# A nanobody against a bacterial PadR family transcriptional regulator

Target, a PadR family transcriptional regulator: MLNKELVAASSTPLILSILAEGESYGYEIIQRISELSEEEISWSEGMLYPVLHRLEKEELVTSEWRLMDSGRKRKYYRLNKKGVSALQEEKHQWGIVNNTLNRLWKGSYA

Starting nanobody, numbered sequentially along the chain: EVQLVESGGGVVQPGGSLRLSCVASRIDVSSYYMAWYRQTPGNQRDWLATISSSGNLRYADSVKGRFTVSRDNAKNTVYLQMNSLRPEDTALYYCRDGPDDYWGQGTLVTVSS

Backbone model:
Amino acid sequence: MLNKELVAASSTPLILSILAEGESYGYEIIQRISELSEEEISWSEGMLYPVLHRLEKEELVTSEWRLMDSGRKRKYYRLNKKGVSALQEEKHQWGIVNNTLNRLWKGSYA
Amino acid sequence: EVQLVESGGGVVQPGGSLRLSCVASRIDVSSYYMAWYRQTPGNQRDWLATISSSGNLRYADSVKGRFTVSRDNAKNTVYLQMNSLRPEDTALYYCRDGPDDYWGQGTLVTVSS
Repeated sequence: MLNKELVAASSTPLILSILAEGESYGYEIIQRISELSEEEISWSEGMLYPVLHRLEKEELVTSEWRLMDSGRKRKYYRLNKKGVSALQEEKHQWGIVNNTLNRLWKGSYA
Repeated sequence: EVQLVESGGGVVQPGGSLRLSCVASRIDVSSYYMAWYRQTPGNQRDWLATISSSGNLRYADSVKGRFTVSRDNAKNTVYLQMNSLRPEDTALYYCRDGPDDYWGQGTLVTVSS
């Protein structure tokens, strides 16, 4: 389980990365993150939807209601072009942190 | 500006096959997911199939096993191979780049005996 601060920091790049693979809806996003993390990341709807709403307000994602074959409506989110740019920046920033930490963790005296 | 041009529609008998093409300009079809939709009059567009940038494929249940999406990066083109066509597959077919807000004119498929 990730601590609270790391969950908060990682939520944006994780959500944007999921949406870069295709449109999705809230429950599917939660399931996909849990699967990819081997259940180490277990988001609630109460955590997810505030982040989705913020991303939509920042114009990084857009949403639309769709009528499913079952007759039920479901709100789908998709990454827009501004969101694509934001994701590339997230990848860059996380790459810097990851590379720095890896150098230190590999930095046993040789 | 992005342009997506669908083609390959036509009139076909039930049980027949068609291959639709979606040629893109000003975007790389391999950079983001690409998807196919269809629309009948008076209804919203229905999602059919998605090919992700990594090549993962997803299909709607109504077309799984009959339709196949693929991509040719050298031609900047996405395809929809439609087999075992049925009258209910009659629709206007569209492709879409994931981040793009654009819907083109589509290509009409008519399945009738």

All structures and outcomes here are computed predictions, and none comes from an experiment.

## CDR1 and the target's Glu21–Glu23 stretch

Given Tyr33Trp in the starting nanobody, our initial template, the model expects diminished binding. The binder's Tyr33 rests on target Glu21, Gly22 and Glu23, whereas the tryptophan design finds no reliable placement. The larger ring may be hard to accommodate among its present neighbors.

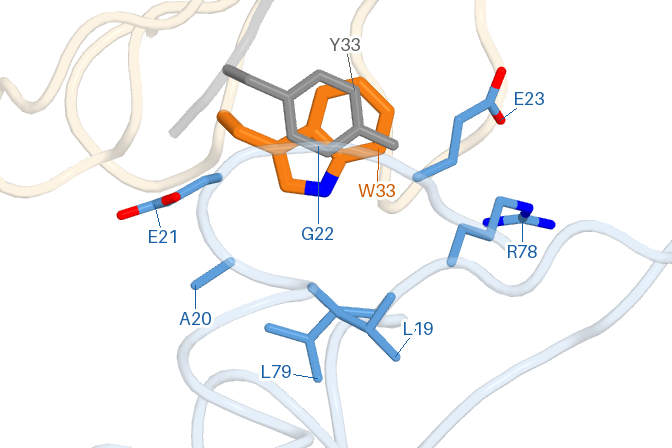
Tyr33Trp near target Leu19–Glu23, Arg78 and Leu79, with the old side chain in gray, the new one in orange and the target in blue. The close-ups each come from a single predicted structure, whose polar contacts are dashed; the text counts only contacts that most of the models share.

For predicted binding, Tyr32Ser + Tyr33Lys is very harmful. The template's Tyr32 leans on target Val84, and its Tyr33 covers target Glu21–Glu23. With both rings gone, the model cannot dock the binder with confidence. Lost aromatic surface is a plausible cause, though neither change can be blamed individually.

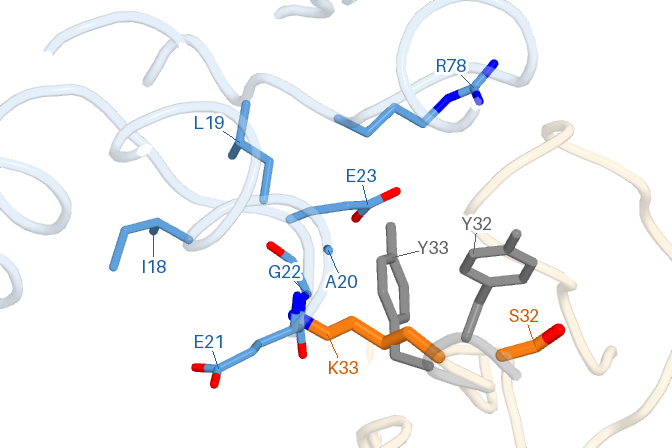
Tyr32Ser + Tyr33Lys laid onto the template's pose, near target Ile18–Glu23 and Arg78.

## CDR3, CDR2 and the target's charged patches

With Arg96Ser + Pro99Leu, the modelled binder holds the target far less firmly. In CDR3, Arg96 lies against target Arg78, despite the like charges of that residue and target Arg66. The binder's Pro99 hydrogen-bonds through its backbone to target Arg78 and touches Asn80, Lys81 and Val84. The design has no dependable pose, so any relief of repulsion does not make up for what the pair costs.

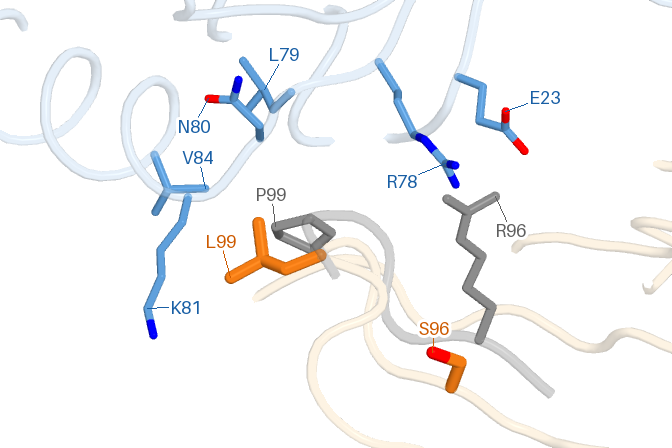
Arg96Ser + Pro99Leu near target Glu23, Arg78–Lys81 and Val84.

When Arg58Gly is applied, predicted contact with the target weakens. Arg58, in CDR2, forms a salt bridge with target Glu28. Glycine offers neither charge nor reach, and the pose becomes uncertain, suggesting that this bridge helps anchor the binder.

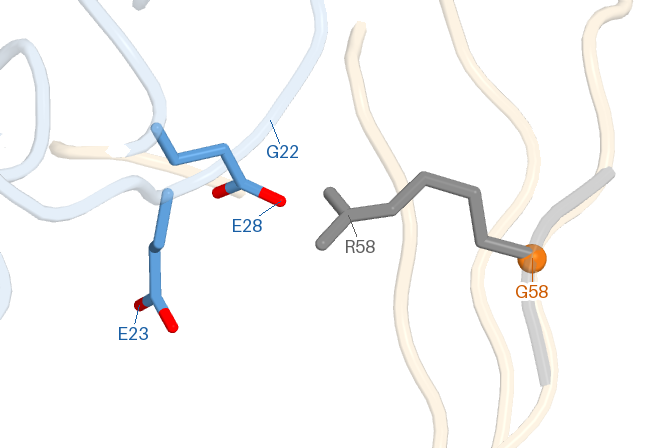
Arg58Gly laid onto the template's pose, near target Gly22, Glu23 and Glu28.

Given Pro99Ile, the model expects improved binding. Isoleucine gives up proline's backbone hydrogen bond to target Arg78, but keeps the contacts with target Asn80, Lys81 and Val84 and extends to Leu79. The binder's Asp101 also settles against target Arg78. A branched, nonpolar side chain probably suits the leucine and valine here, and this design becomes the template.

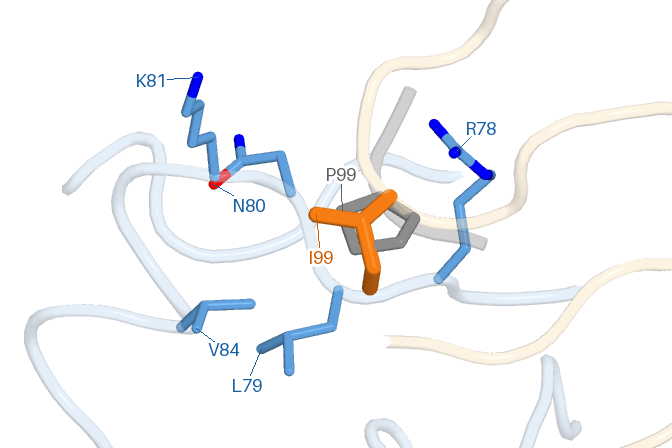
Pro99Ile near target Arg78–Lys81 and Val84.

## Positions 31 and 32 of CDR1

For predicted binding, Ser31Glu is beneficial. Neither serine nor glutamate makes lasting contact with the target from this position, so the contacts do not explain the gain. Glu31 joins Ile99 in the template.

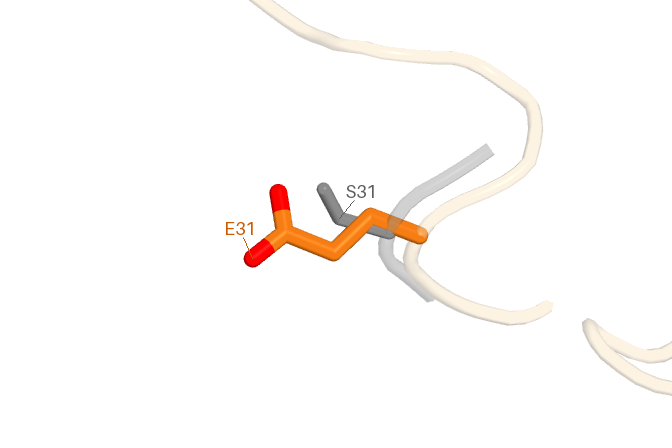
Ser31Glu, with no target residue close enough to be drawn.

With Tyr32Phe, the binder is predicted to hold the target less firmly. Tyrosine touches target Val84, while phenylalanine also reaches Ala20 and Leu79, and the binder's Asp100 comes against target Lys81. However, the binder's Ser52 and Ser54 lose their hydrogen bonds to target Glu21, and Ile99 leaves target Leu79. Without its hydroxyl, the ring seems to enter the nonpolar patch at its neighbors' expense.

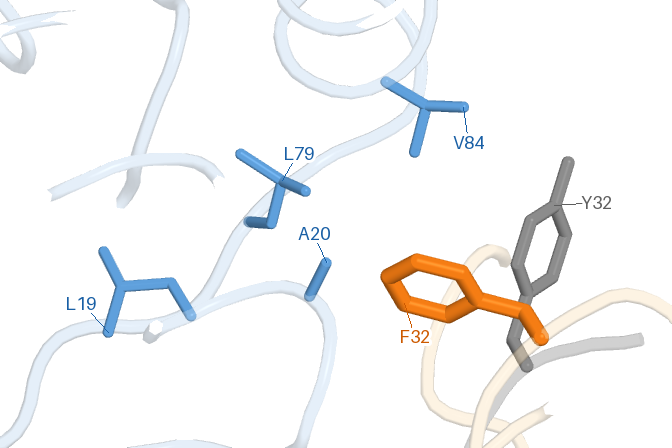
Tyr32Phe near target Leu19, Ala20, Leu79 and Val84.

When Tyr32Met is applied, modelled contact with the target weakens sharply. A flexible chain replaces the ring that rested on target Val84, and no trustworthy pose emerges. Nonpolar character alone appears insufficient at this position.

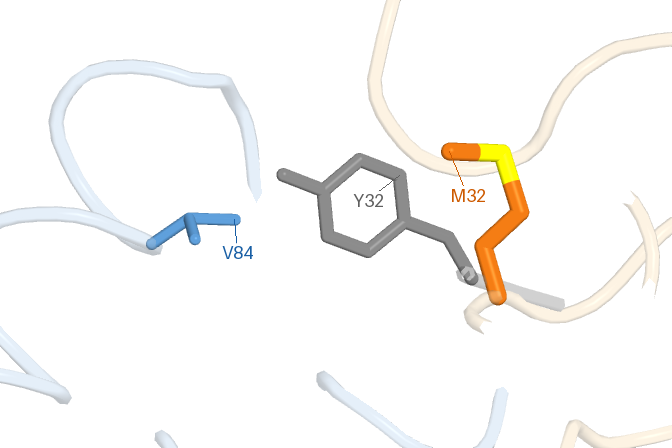
Tyr32Met near target Val84.

## CDR2 and the surface around target Ala20

Given Ser53Met, the model expects greatly diminished binding. The binder's Ser53 only grazes target Glu21, yet a methionine here leaves the complex without a settled arrangement. The loop, as it stands, may struggle to position the longer side chain.

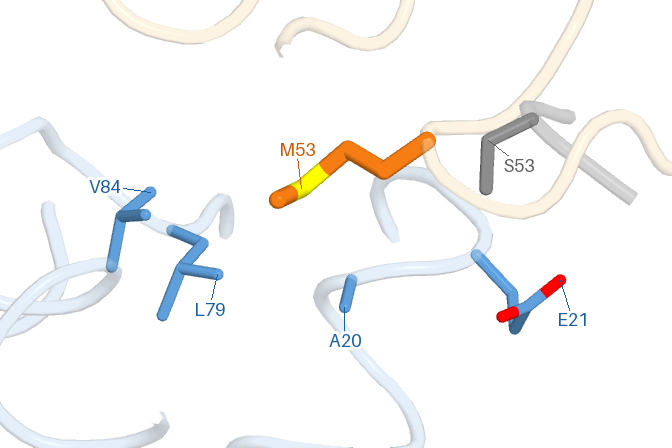
Ser53Met near target Ala20, Glu21, Leu79 and Val84.

For predicted binding, Ser53Met + Arg58His is harmful. Met53 now forms a backbone-to-backbone hydrogen bond with target Ala20 and lies against Ala20, Leu79 and Val84. His58 hydrogen-bonds to target Glu21, but arginine's bridge to Glu28 and its bond to the Glu23 backbone are gone.

The binder's Tyr32 also leaves target Val84, Tyr33 leaves target Glu21, and Asp101 approaches the like charge of target Glu64. These costs apparently outweigh methionine's new contacts.

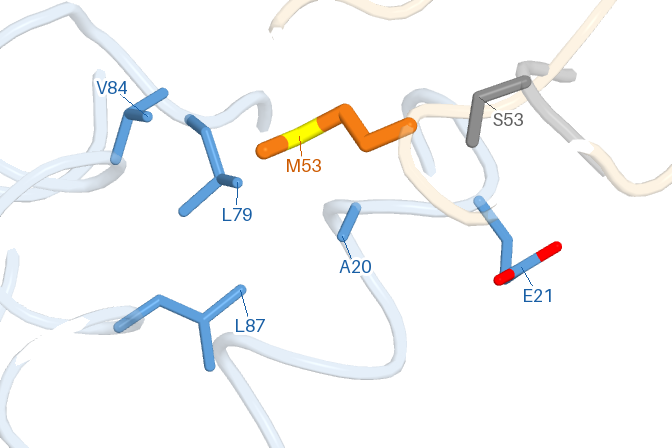
The Ser53Met change of this design, near target Ala20, Glu21, Leu79, Val84 and Leu87.

With Tyr33Trp + Arg58His, the modelled binder holds the target much less firmly. In the template, Tyr33 covers target Ala20–Gly22 and Arg58 engages target Glu23 and Glu28. Altering both supports leaves no convincing pose, and their separate effects cannot be read from this design.

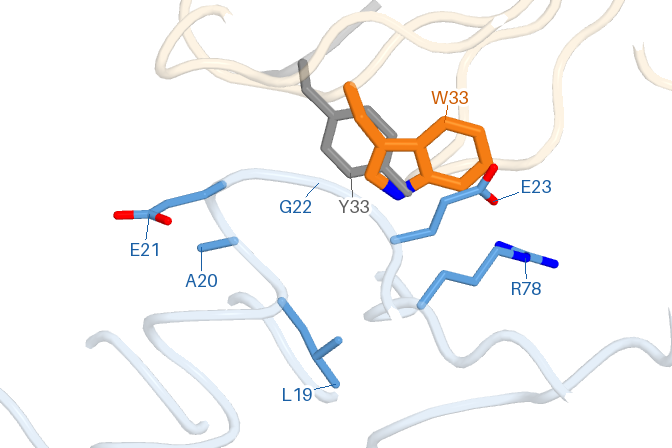
The Tyr33Trp change of this design, near target Leu19–Glu23 and Arg78.

When Tyr33Trp + Ser53Met is applied, predicted contact weakens. Tryptophan covers target Glu21–Glu23 where tyrosine covered Ala20–Gly22, and Met53 meets target Ala20 through both packing and a backbone hydrogen bond. These contacts look reasonable and do not readily account for the decline.

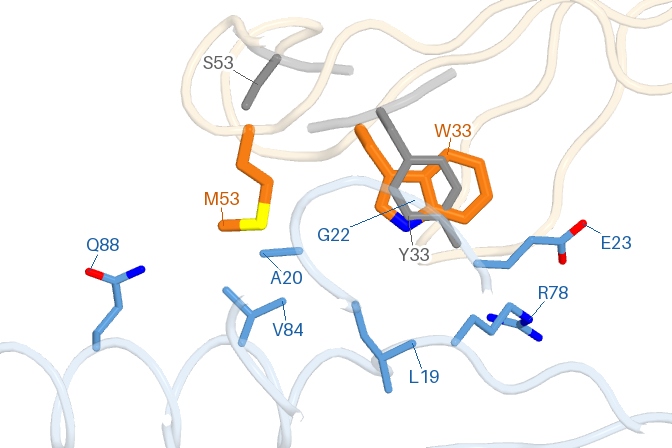
Tyr33Trp + Ser53Met near target Leu19, Ala20, Gly22, Glu23, Arg78, Val84 and Gln88.

Given Ser52Gly + Ser53Met, the model expects improved binding. Gly52 surrenders serine's hydrogen bond and packing with target Glu21 and only brushes the surface. Met53 bonds to the backbone of target Ala20 and rests on Ala20 and Val84, while Ser54 gains a backbone hydrogen bond to target Glu21.

The binder's Tyr33 shifts from target Glu21 to Leu79, touching it and bonding to its backbone, as Ile99 leaves target Leu79 and Tyr32 leaves target Val84. Since Ser53Met alone fares poorly on the same template, glycine probably gives the loop the room or flexibility to seat methionine. Both changes enter the template.

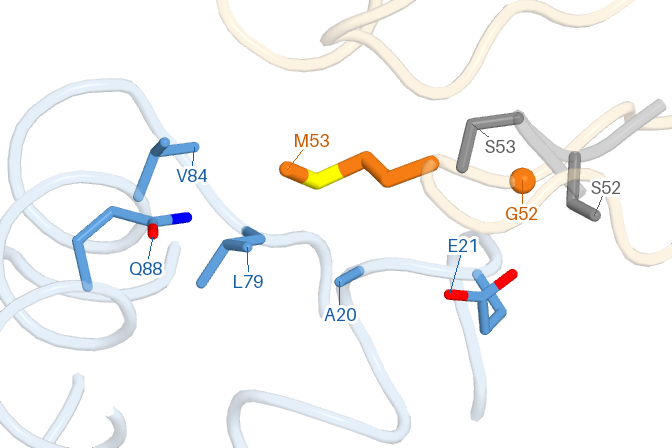
Ser52Gly + Ser53Met near target Ala20, Glu21, Leu79, Val84 and Gln88.

For predicted binding, Arg58His is harmful. Histidine touches and hydrogen-bonds to target Glu21 in place of arginine's links to Glu23 and Glu28. The binder's Ile99 gains a backbone bond to target Arg78, but Tyr33 loses target Leu79 and Asn56 loses target Glu21. Like glycine, the shorter and mostly neutral histidine seems unable to replace a long, positive side chain.

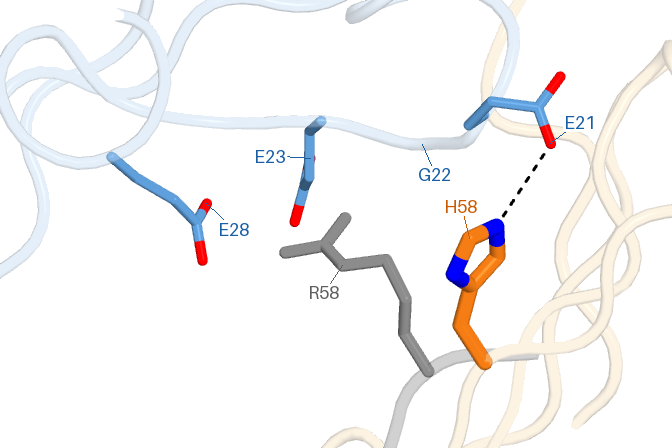
Arg58His near target Glu21–Glu23 and Glu28.

## CDR1 and CDR3 around target Leu79 and Lys81

With Tyr32Phe on this template, the binder is predicted to hold the target far less firmly. Tyr32 only skims target Lys81, whereas phenylalanine again moves onto Ala20, Leu79 and Val84. The binder's Tyr33 and Met53 gain contacts with target Glu21, but Tyr33 loses target Ala20 and Leu79, including the backbone bond. Phenylalanine likely competes for a patch that its neighbors already occupy.

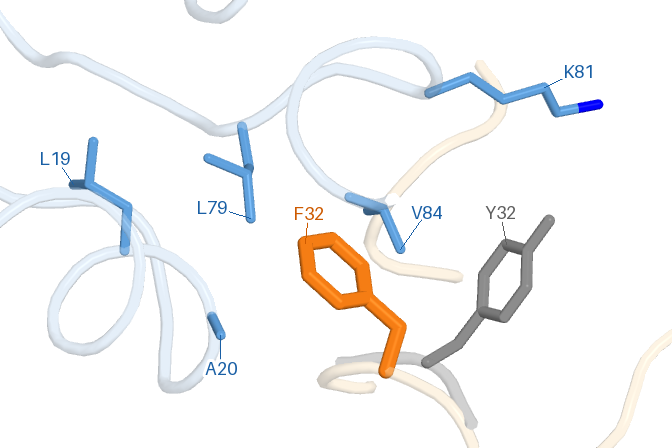
Tyr32Phe near target Leu19, Ala20, Leu79, Lys81 and Val84.

When Asp100Ile is applied, modelled contact weakens greatly. The template's Asp100 forms a salt bridge with target Lys81, while isoleucine merely grazes target Arg78. The binder's Tyr32 gains target Lys81 and Val84, but Tyr33 loses target Leu79 and Asn56 loses target Glu21. A nonpolar side chain seems a poor substitute for an acid beside these positive charges.

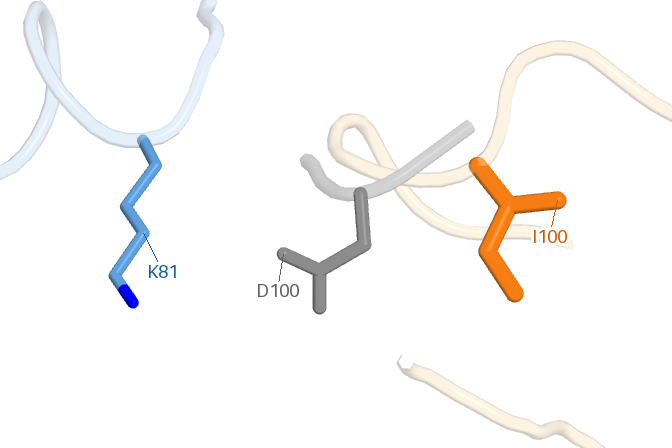
Asp100Ile near target Lys81.

Given Tyr32His + Tyr33Trp, the model expects improved binding. His32 gives up tyrosine's glancing contact with target Lys81 and stays off the surface. Trp33 trades tyrosine's hold on target Leu79 for a hydrogen bond to the Leu19 backbone, and spreads across target Ala20–Glu23 and Arg78. The binder's Ile99 regains target Leu79 and its backbone bond to Arg78, although Gln44 loses its bond to target Leu67 and Arg96 its bridge to target Glu64.

Tryptophan's earlier designs all have Tyr32 and Ser52, so its value may depend on smaller neighbors. Neither change is tested alone on this template, and they are kept together.

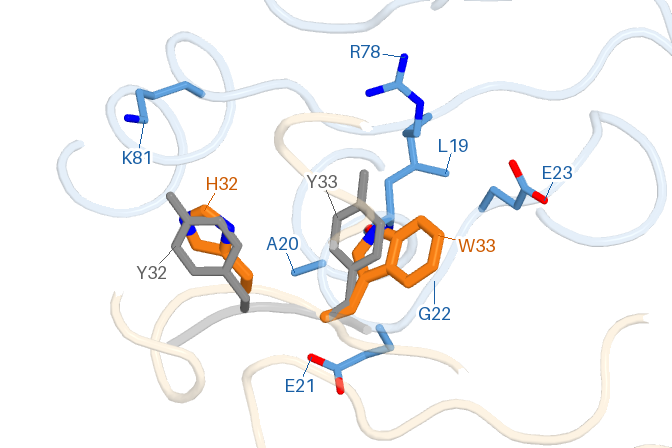
Tyr32His + Tyr33Trp near target Leu19–Glu23, Arg78 and Lys81.

## What the predictions favor at this interface

The best design carries Ser31Glu + Tyr32His + Tyr33Trp + Ser52Gly + Ser53Met + Pro99Ile. Its predicted binding is far better than the starting nanobody's, and its interface is modelled with confidence.

Final nanobody: EVQLVESGGGVVQPGGSLRLSCVASRIDVSEHWMAWYRQTPGNQRDWLATIGMSGNLRYADSVKGRFTVSRDNAKNTVYLQMNSLRPEDTALYYCRDGIDDYWGQGTLVTVSS

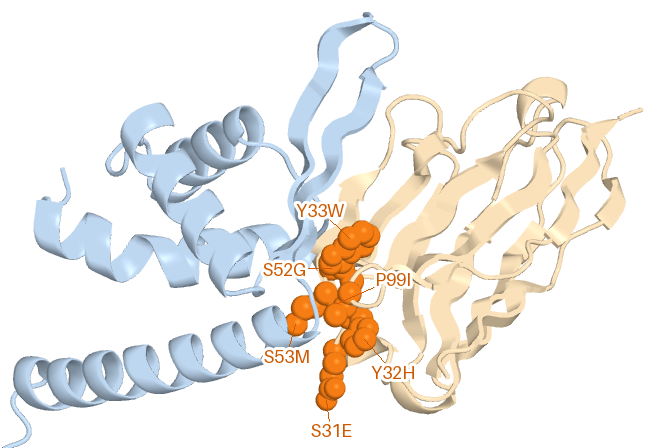
The whole final complex, with the target in pale blue, the binder in pale orange and the side chains that differ from the start as orange spheres.

The predictions favor a binder that covers the target's Leu19–Glu23 stretch and the adjoining Leu79–Val84 patch. Position 33 suits an aromatic ring that can donate a hydrogen bond, with tryptophan favored only alongside His32, Gly52 and Met53. Met53, paired with Gly52, and Ile99 supply nonpolar packing around target Val84. Backbone hydrogen bonds tie Met53 to target Ala20, Ser54 to target Glu21, and Gly98 and Ile99 to target Arg78.

Around this core, the model favors complementary charges: Arg58 bridges to target Glu28, Arg96 to target Glu23 and Asp101 to target Arg78. Asp100 is worth keeping over isoleucine, although its bridge to target Lys81 is not among the final contacts, and Glu31 helps for reasons the contacts do not show.

The predictions argue against phenylalanine or methionine at 32, replacing Arg58 with glycine or histidine, stripping both CDR1 rings, combining Arg96Ser with Pro99Leu, and adding bulk at 33 or 53 while the neighboring residues stay as they are.